The target is RNA 2',3'-cyclic phosphodiesterase from Halobacillus.

Target sequence: MNSHYFVGIQVPRELAGHLSSWQHTLQKHMRYKVWTNAEDFHVTLKFLGAASDEKINRLMSMLQQQNLPDAFSTTVGPAGGFGHPEAPRVFLAEVEKPPGLVKLYKRVEEAAAASGWEREKRDFHPHITLAKKQAEGRSPLSLSHVPAVFQQQFSIMVERITLYRIHPGENPKYKDVFTIDL

Starting minibinder: MKSGITEEELFEQARFYVEENPELNDFSDEQLRKIASSIIKEGKKYQYDEEMIVLDILDELIEIKKKQ

All structures and effects on binding described here are computed, and none has been measured.

## Candidate 1

The binder takes p.Phe16Ala and p.Lys66Arg, and ranks better. On its first helix, Phe16 rests against the target's Asn2 and Ala50, which the smaller alanine only grazes. On the third helix, Lys66 has no stable partner, whereas arginine hydrogen-bonds to the backbone of target Gly169. Less bulk at one site or longer reach at the other could explain the gain. Both changes enter the working design.

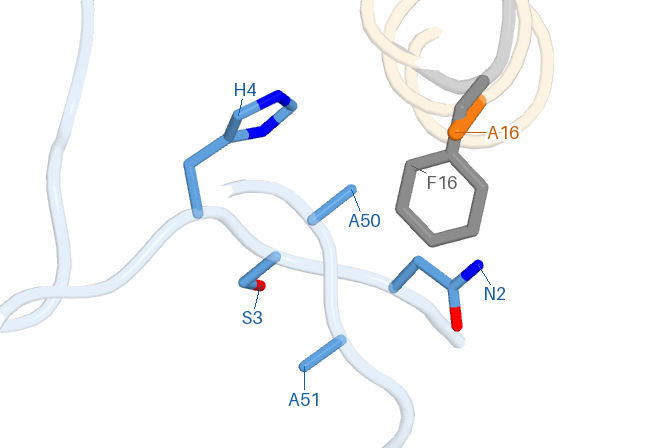
The p.Phe16Ala site near target Asn2, His4 and Ala50, with the old side chain gray, the new one orange and target residues blue. The close-ups each come from a single predicted structure, whose polar contacts are dashed; the text follows the consensus of the predictions, so the two can differ.

## Candidate 2

With p.Gln13Glu and p.Tyr48Asp, the modelled interface improves. Glu13 keeps the glutamine's hydrogen bond to target His4 but loses its contacts with target Gly49 and Ala50. In the loop before the third helix, Tyr48 packs against and hydrogen-bonds to target Arg89. Aspartate forms a salt bridge there instead, and its backbone bonds to target Arg122. An acid plausibly suits this basic patch, though its effect cannot be separated from that of Glu13. Both are kept.

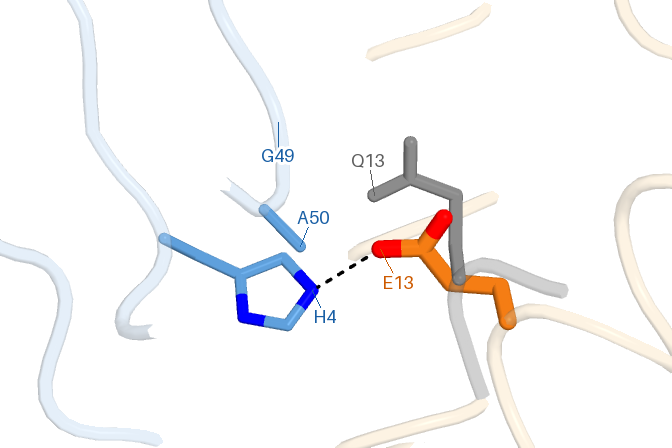
The p.Gln13Glu change beside target His4, Gly49 and Ala50.

## Candidate 3

Combining p.Lys2Ile and p.Asp48Trp is predicted to impair binding severely. Binder Lys2 has little contact to lose. Trp48 lies against target Arg89 and Lys133, but gives up the aspartate's salt bridge and the backbone bond to target Arg122. Packing seems a poor substitute for charge pairing here, and the working design stays as it is.

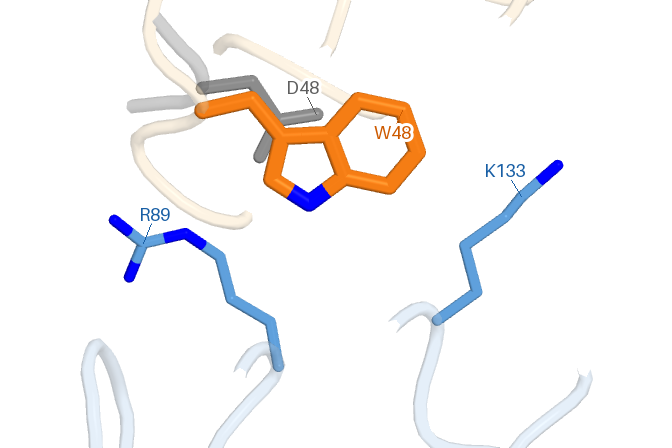
The p.Asp48Trp change with target Arg89 and Lys133.

## Candidate 4

This candidate carries p.Glu20Ser, p.Glu51Tyr and p.Leu58Met, and ranks worse. On the third helix, Glu51 packs against target Phe47. Tyrosine adds contact with target Phe6 and hydrogen bonds to target His42 and Tyr174, while Met58 retains the leucine's partners. However, Ser20 loses the glutamate's hold on target Asn2, and binder Asp59 and Arg66 lose contacts with target Gly169. The ring may shift the helix, but the cause is uncertain. None of the changes is kept.

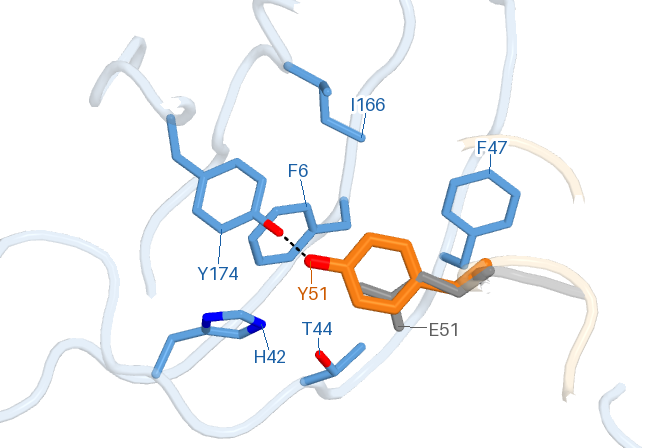
The p.Glu51Tyr change among target Phe6, His42, Thr44, Phe47 and Tyr174.

## Candidate 5

The calculation strongly disfavors p.Met1Gln, p.Glu60Lys and p.Ile62Val together, so they are dropped. Binder positions 1 and 60 have no lasting contacts before or after, and Val62 meets target Pro168 and Gly169 just as isoleucine does. Farther away, binder Gln47 and Asp48 lose their backbone bonds to target Arg122. Thinner packing or the added positive charge might matter, but the local contacts do not explain so large a fall.

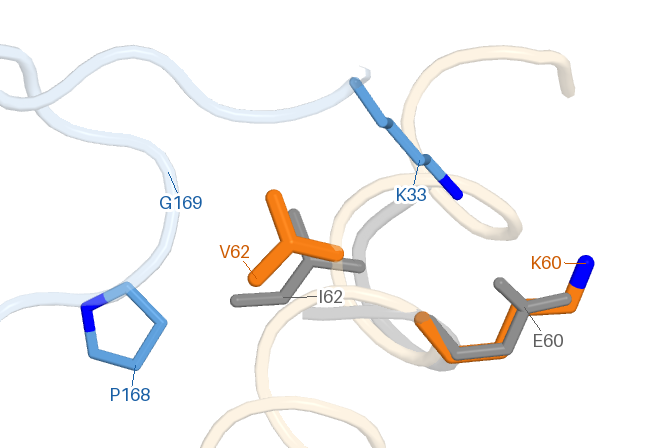
The p.Ile62Val and p.Glu60Lys changes with target Lys33, Pro168 and Gly169.

## Candidate 6

After p.Glu50Asp and p.Arg66Lys, predicted binding is essentially unchanged. The shorter Asp50 nearly loses touch with target Phe47, and Lys66 lets go of target Gly169. Meanwhile, binder Glu13 gains contacts with target Gly49 and Ala50. Either this compensates, or the lost contacts contribute little. The working design retains Glu50 and Arg66.

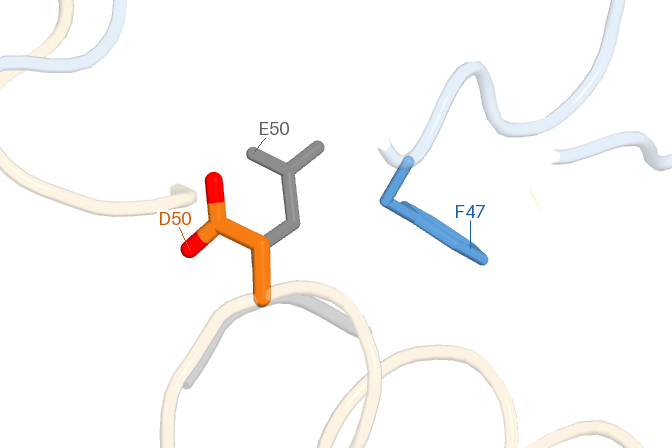
The p.Glu50Asp change next to target Phe47.

## Candidate 7

With p.Ser3Gln, p.Glu13Ala and p.Glu51Ile, the binder ranks far worse. It cannot be placed reliably on the target, so only the old contacts offer clues. Binder Ser3 is peripheral, but Glu13 hydrogen-bonds to target His4 and Glu51 lies against target Phe47 on the strands. Replacing both acids with nonpolar side chains may remove important anchors. The changes are discarded.

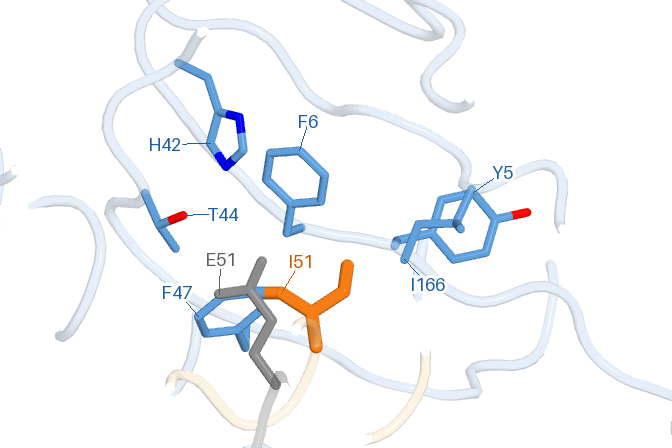
The p.Glu51Ile change near target Phe6, His42, Thr44 and Phe47.

## Candidate 8

A binder with p.Gly4Asp, p.Tyr17Leu and p.Glu20Val is predicted to bind more tightly. Gly4 has no regular partner, whereas aspartate forms a salt bridge from the opening loop to target Lys121. On the first helix, Leu17 settles against target Pro168, which the tyrosine only brushes. Val20 keeps the glutamate's contact with target Met1 but releases target Asn2.

Nearby, binder Glu13 gains hydrogen bonds involving its own backbone and that of target Ala50, and binder Glu51 now touches target Thr44. The new charge pair and a snugger first helix could both help. All three changes join the working design.

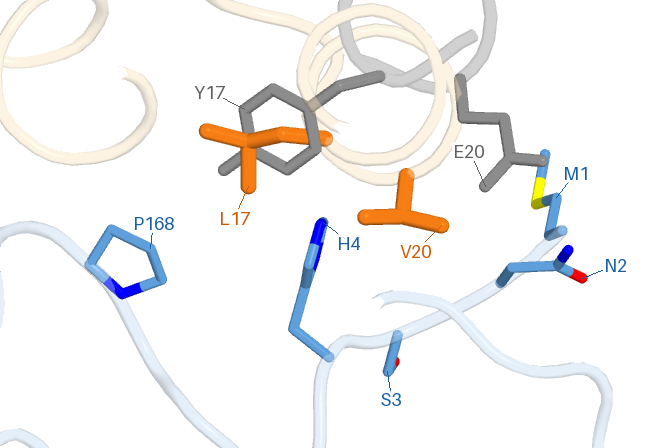
The p.Glu20Val and p.Tyr17Leu changes with target Met1, Asn2, His4 and Pro168.

## Candidate 9

The modelled interface deteriorates sharply with p.Lys2Gly, p.Ala14Leu and p.Ile62Val. Binder position 2 switches its backbone bond from target Arg122 to Glu118, and Val62 keeps the isoleucine's partners. Leu14, like alanine, stays clear of the target, yet neighboring Glu13 loses its hydrogen bonds to target His4 and Ala50. The larger side chain may displace the first helix, although Val62 has now appeared in two steep declines. Nothing carries forward.

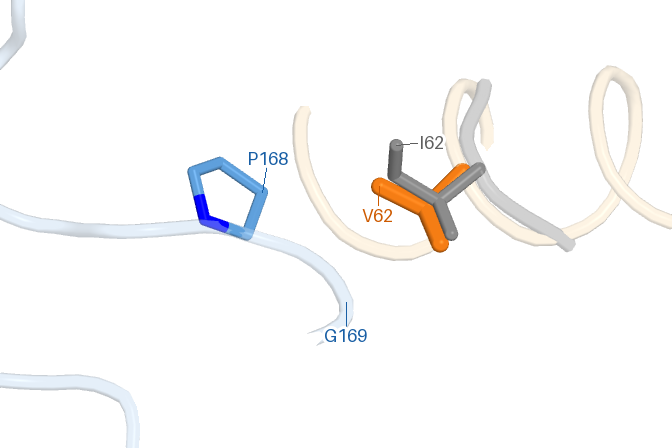
The p.Ile62Val change against target Pro168 and Gly169.

## Candidate 10

Pairing p.Lys2Gly with p.Ser28Thr leaves the ranking about level, and the working design stands. Gly2 loses the backbone bond that Lys2 makes to target Arg122, while binder position 28 remains off the interface. That bond appears dispensable, which points toward Leu14 or Val62 as the trouble in the previous candidate.

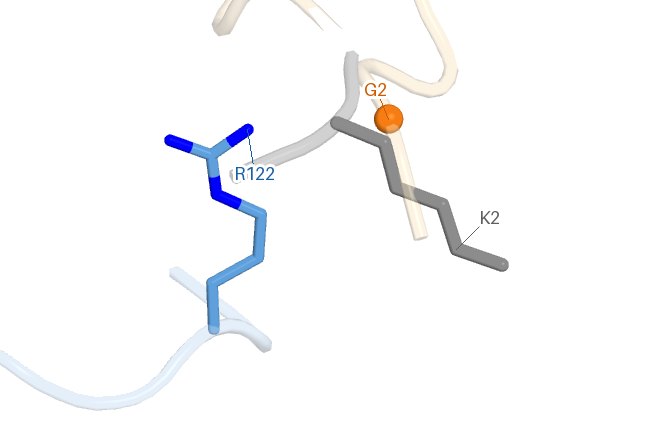
The p.Lys2Gly change near target Arg122.

## Candidate 11

The changes p.Ala16Glu, p.Val20Ile and p.Glu51Asp are predicted to weaken binding greatly, and are set aside. No dependable bound arrangement emerges. In the working design, Glu51 hydrogen-bonds to target Thr44 and packs against target Phe47, and aspartate may be too short to do both. Added bulk at binder positions 16 and 20, facing the start of the target chain, could also contribute.

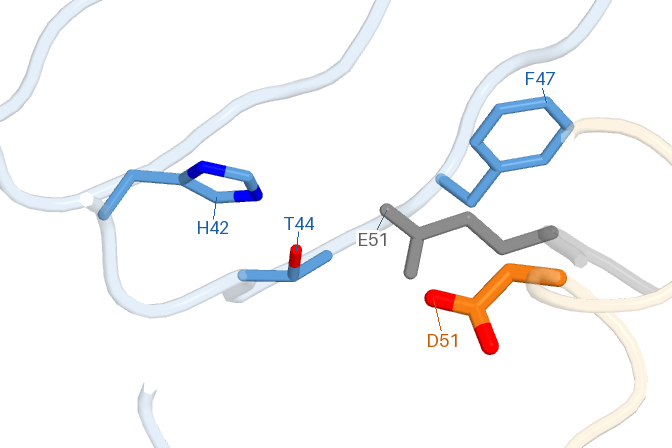
The p.Glu51Asp change with target His42, Thr44 and Phe47.

## Candidate 12

With p.Glu50Lys and p.Asp59Asn, the binder ranks much worse, and its position becomes uncertain. Glu50 normally rests on target Phe47, and Asp59 forms a salt bridge with target Lys173 that neutral asparagine cannot reproduce. Both changes make the third helix less negative, probably a drawback on a surface bordered by lysines and arginines. Neither is adopted.

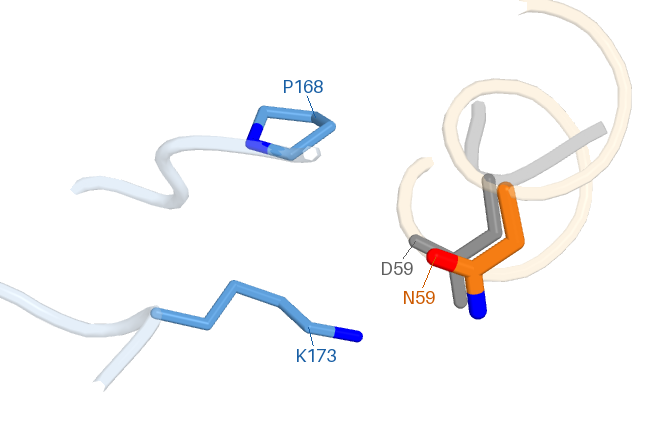
The p.Asp59Asn change, overlaid on the working design's pose, with target Pro168 and Lys173.

## Candidate 13

Together, p.Tyr46Pro and p.Glu50Trp are heavily disfavored by the calculation, with no convincing complex. Proline removes the ring that binder Tyr46 lays against target Arg89 and may distort the second helix. Tryptophan puts a large, uncharged group where Glu50 meets target Phe47. Either could be responsible, and both are left behind.

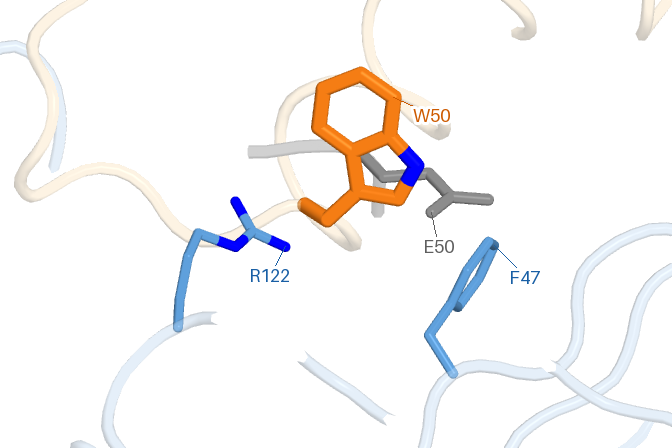
The p.Glu50Trp change with target Phe47 and Arg122.

## Candidate 14

A binder bearing p.Ala16Met, p.Tyr46Phe and p.Glu51Lys is predicted to bind far more weakly. Its new contacts cannot be read with confidence. Phe46 preserves the ring that faces target Arg89, but Met16 adds bulk near target Asn2, and Lys51 reverses the charge beside target Thr44. The reversal is a plausible cause, though it is not isolated. The working design is unchanged.

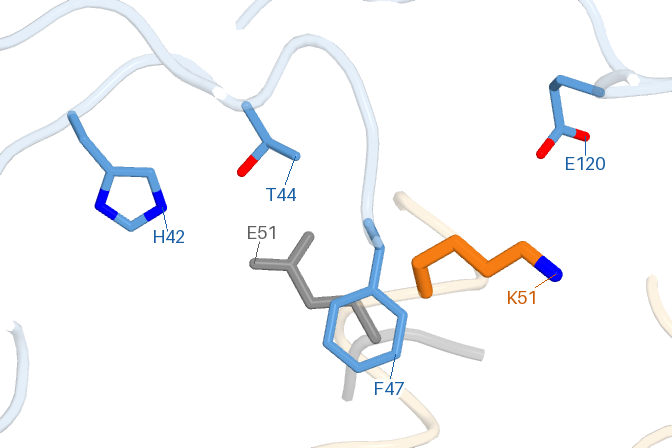
The p.Glu51Lys change among target His42, Thr44, Phe47 and Glu120.

## Candidate 15

Introducing p.Val20Glu and p.Ile62Leu makes the modelled interface much worse, leaving the binding mode unresolved. Glutamate replaces the valine against target Met1, but earlier working designs tolerated it. That casts some suspicion on Leu62, whose different branching may fit target Pro168 and Gly169 less well than isoleucine does. Both changes are dropped.

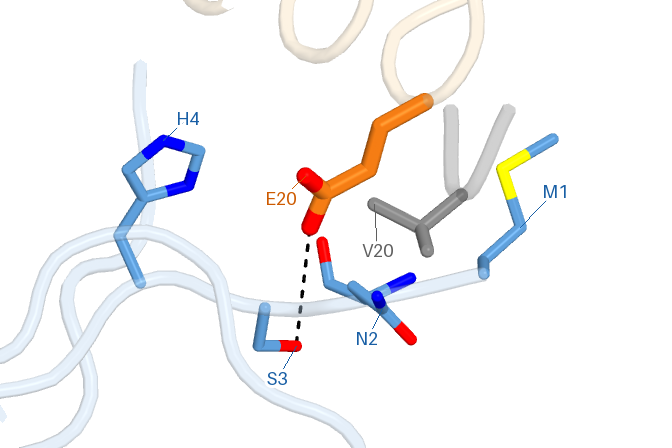
The p.Val20Glu change beside target Met1, Asn2, Ser3 and His4.

## Candidate 16

The combination of p.Glu13Ser, p.Ala16Leu and p.Asp48Thr ranks far lower and is not retained. There is no trustworthy placement to inspect. Serine may be too short to copy Glu13's contacts with target His4, Gly49 and Ala50, and threonine lacks the charge that pairs Asp48 with target Arg89. Leucine also enlarges binder position 16, so several causes are possible.

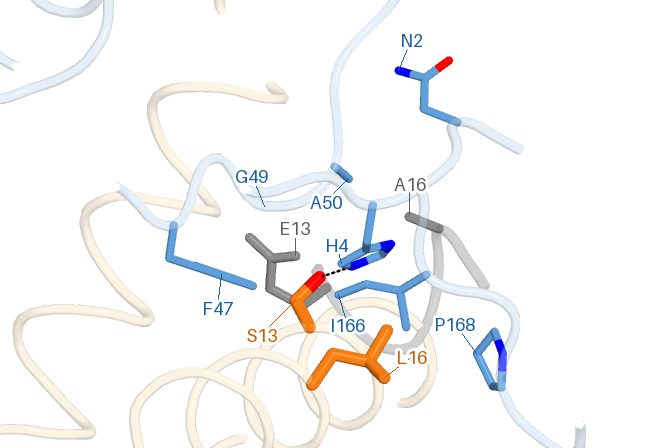
The p.Glu13Ser and p.Ala16Leu changes near target Asn2, His4, Gly49 and Ala50.

## Candidate 17

Predicted binding suffers badly with p.Ser3Trp and p.Val54Trp, and the binder finds no well-defined seat. Ser3 only skims target Arg122, whereas Val54 lies in the middle of the interface against target Phe47. A tryptophan there may hold the third helix away from the strands. The working design keeps its smaller residues.

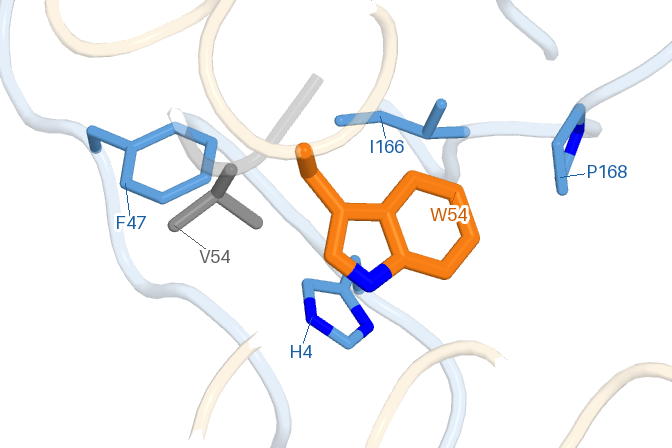
The p.Val54Trp change among target His4, Phe47, Ile166 and Pro168.

## Candidate 18

With p.Lys2Ser, p.Val54Ile and p.Leu58Arg, the candidate is strongly disfavored, and its modelled position is unreliable. Binder Lys2 has already seemed expendable, and isoleucine only slightly enlarges the side chain facing target Phe47. The likelier problem is arginine, which puts a positive charge where Leu58 packs against target His4 and Pro168. These changes are discarded.

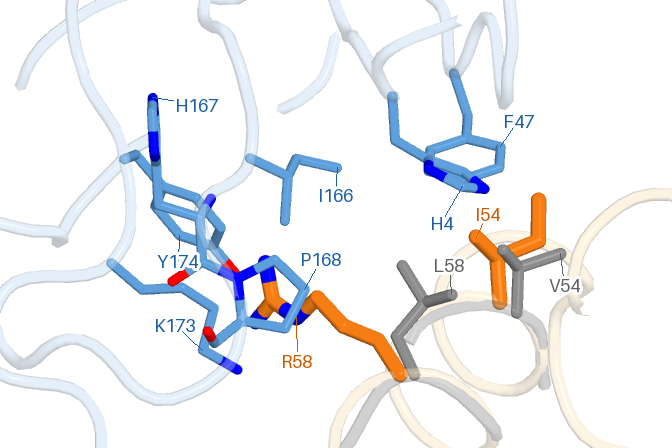
The p.Val54Ile and p.Leu58Arg changes, overlaid on the working design's pose, with target His4, Phe47, Pro168 and Lys173.

## What the target wants

The best design overall is candidate 8, which ranks far better than the start and has a confidently predicted interface. It carries p.Gly4Asp, p.Gln13Glu, p.Phe16Ala, p.Tyr17Leu, p.Glu20Val, p.Tyr48Asp and p.Lys66Arg.

Final sequence: MKSDITEEELFEEARALVEVNPELNDFSDEQLRKIASSIIKEGKKYQDDEEMIVLDILDELIEIKRKQ

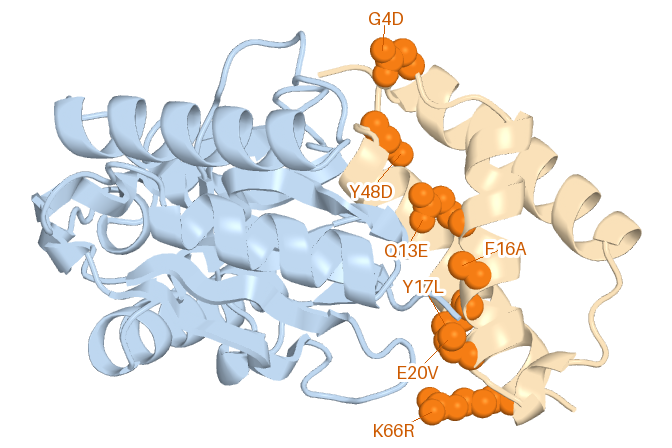
The final complex, with the target pale blue, the binder pale orange and side chains that differ from the start as orange spheres.

The predictions favor a modestly sized nonpolar face on the third helix, with Met52, Val54, Leu55, Leu58 and Ile62 covering target Val90, Phe47, Ile166 and Pro168. Two binder glutamates appear to anchor the strands: Glu13 at target His4, and Glu51 at target Thr44 and Phe47. Along the first helix, the favored set is a small Ala16, with Leu17 against target Pro168 and Val20 against target Met1.

Around this core, the calculation favors acids facing basic residues. Binder Glu42 and Asp48 pair with target Arg89, beside the ring of binder Tyr46, while binder Asp4, Asp56 and Asp59 pair with target Lys121, Lys133 and Lys173, respectively.

Because changes were made in groups, individual preferences remain inferences. The predictions argue against removing the acids at binder positions 13, 48 and 59, replacing Glu51 or Ile62, adding bulk at 16 or 54, and placing positive charge at 50, 51 or 58.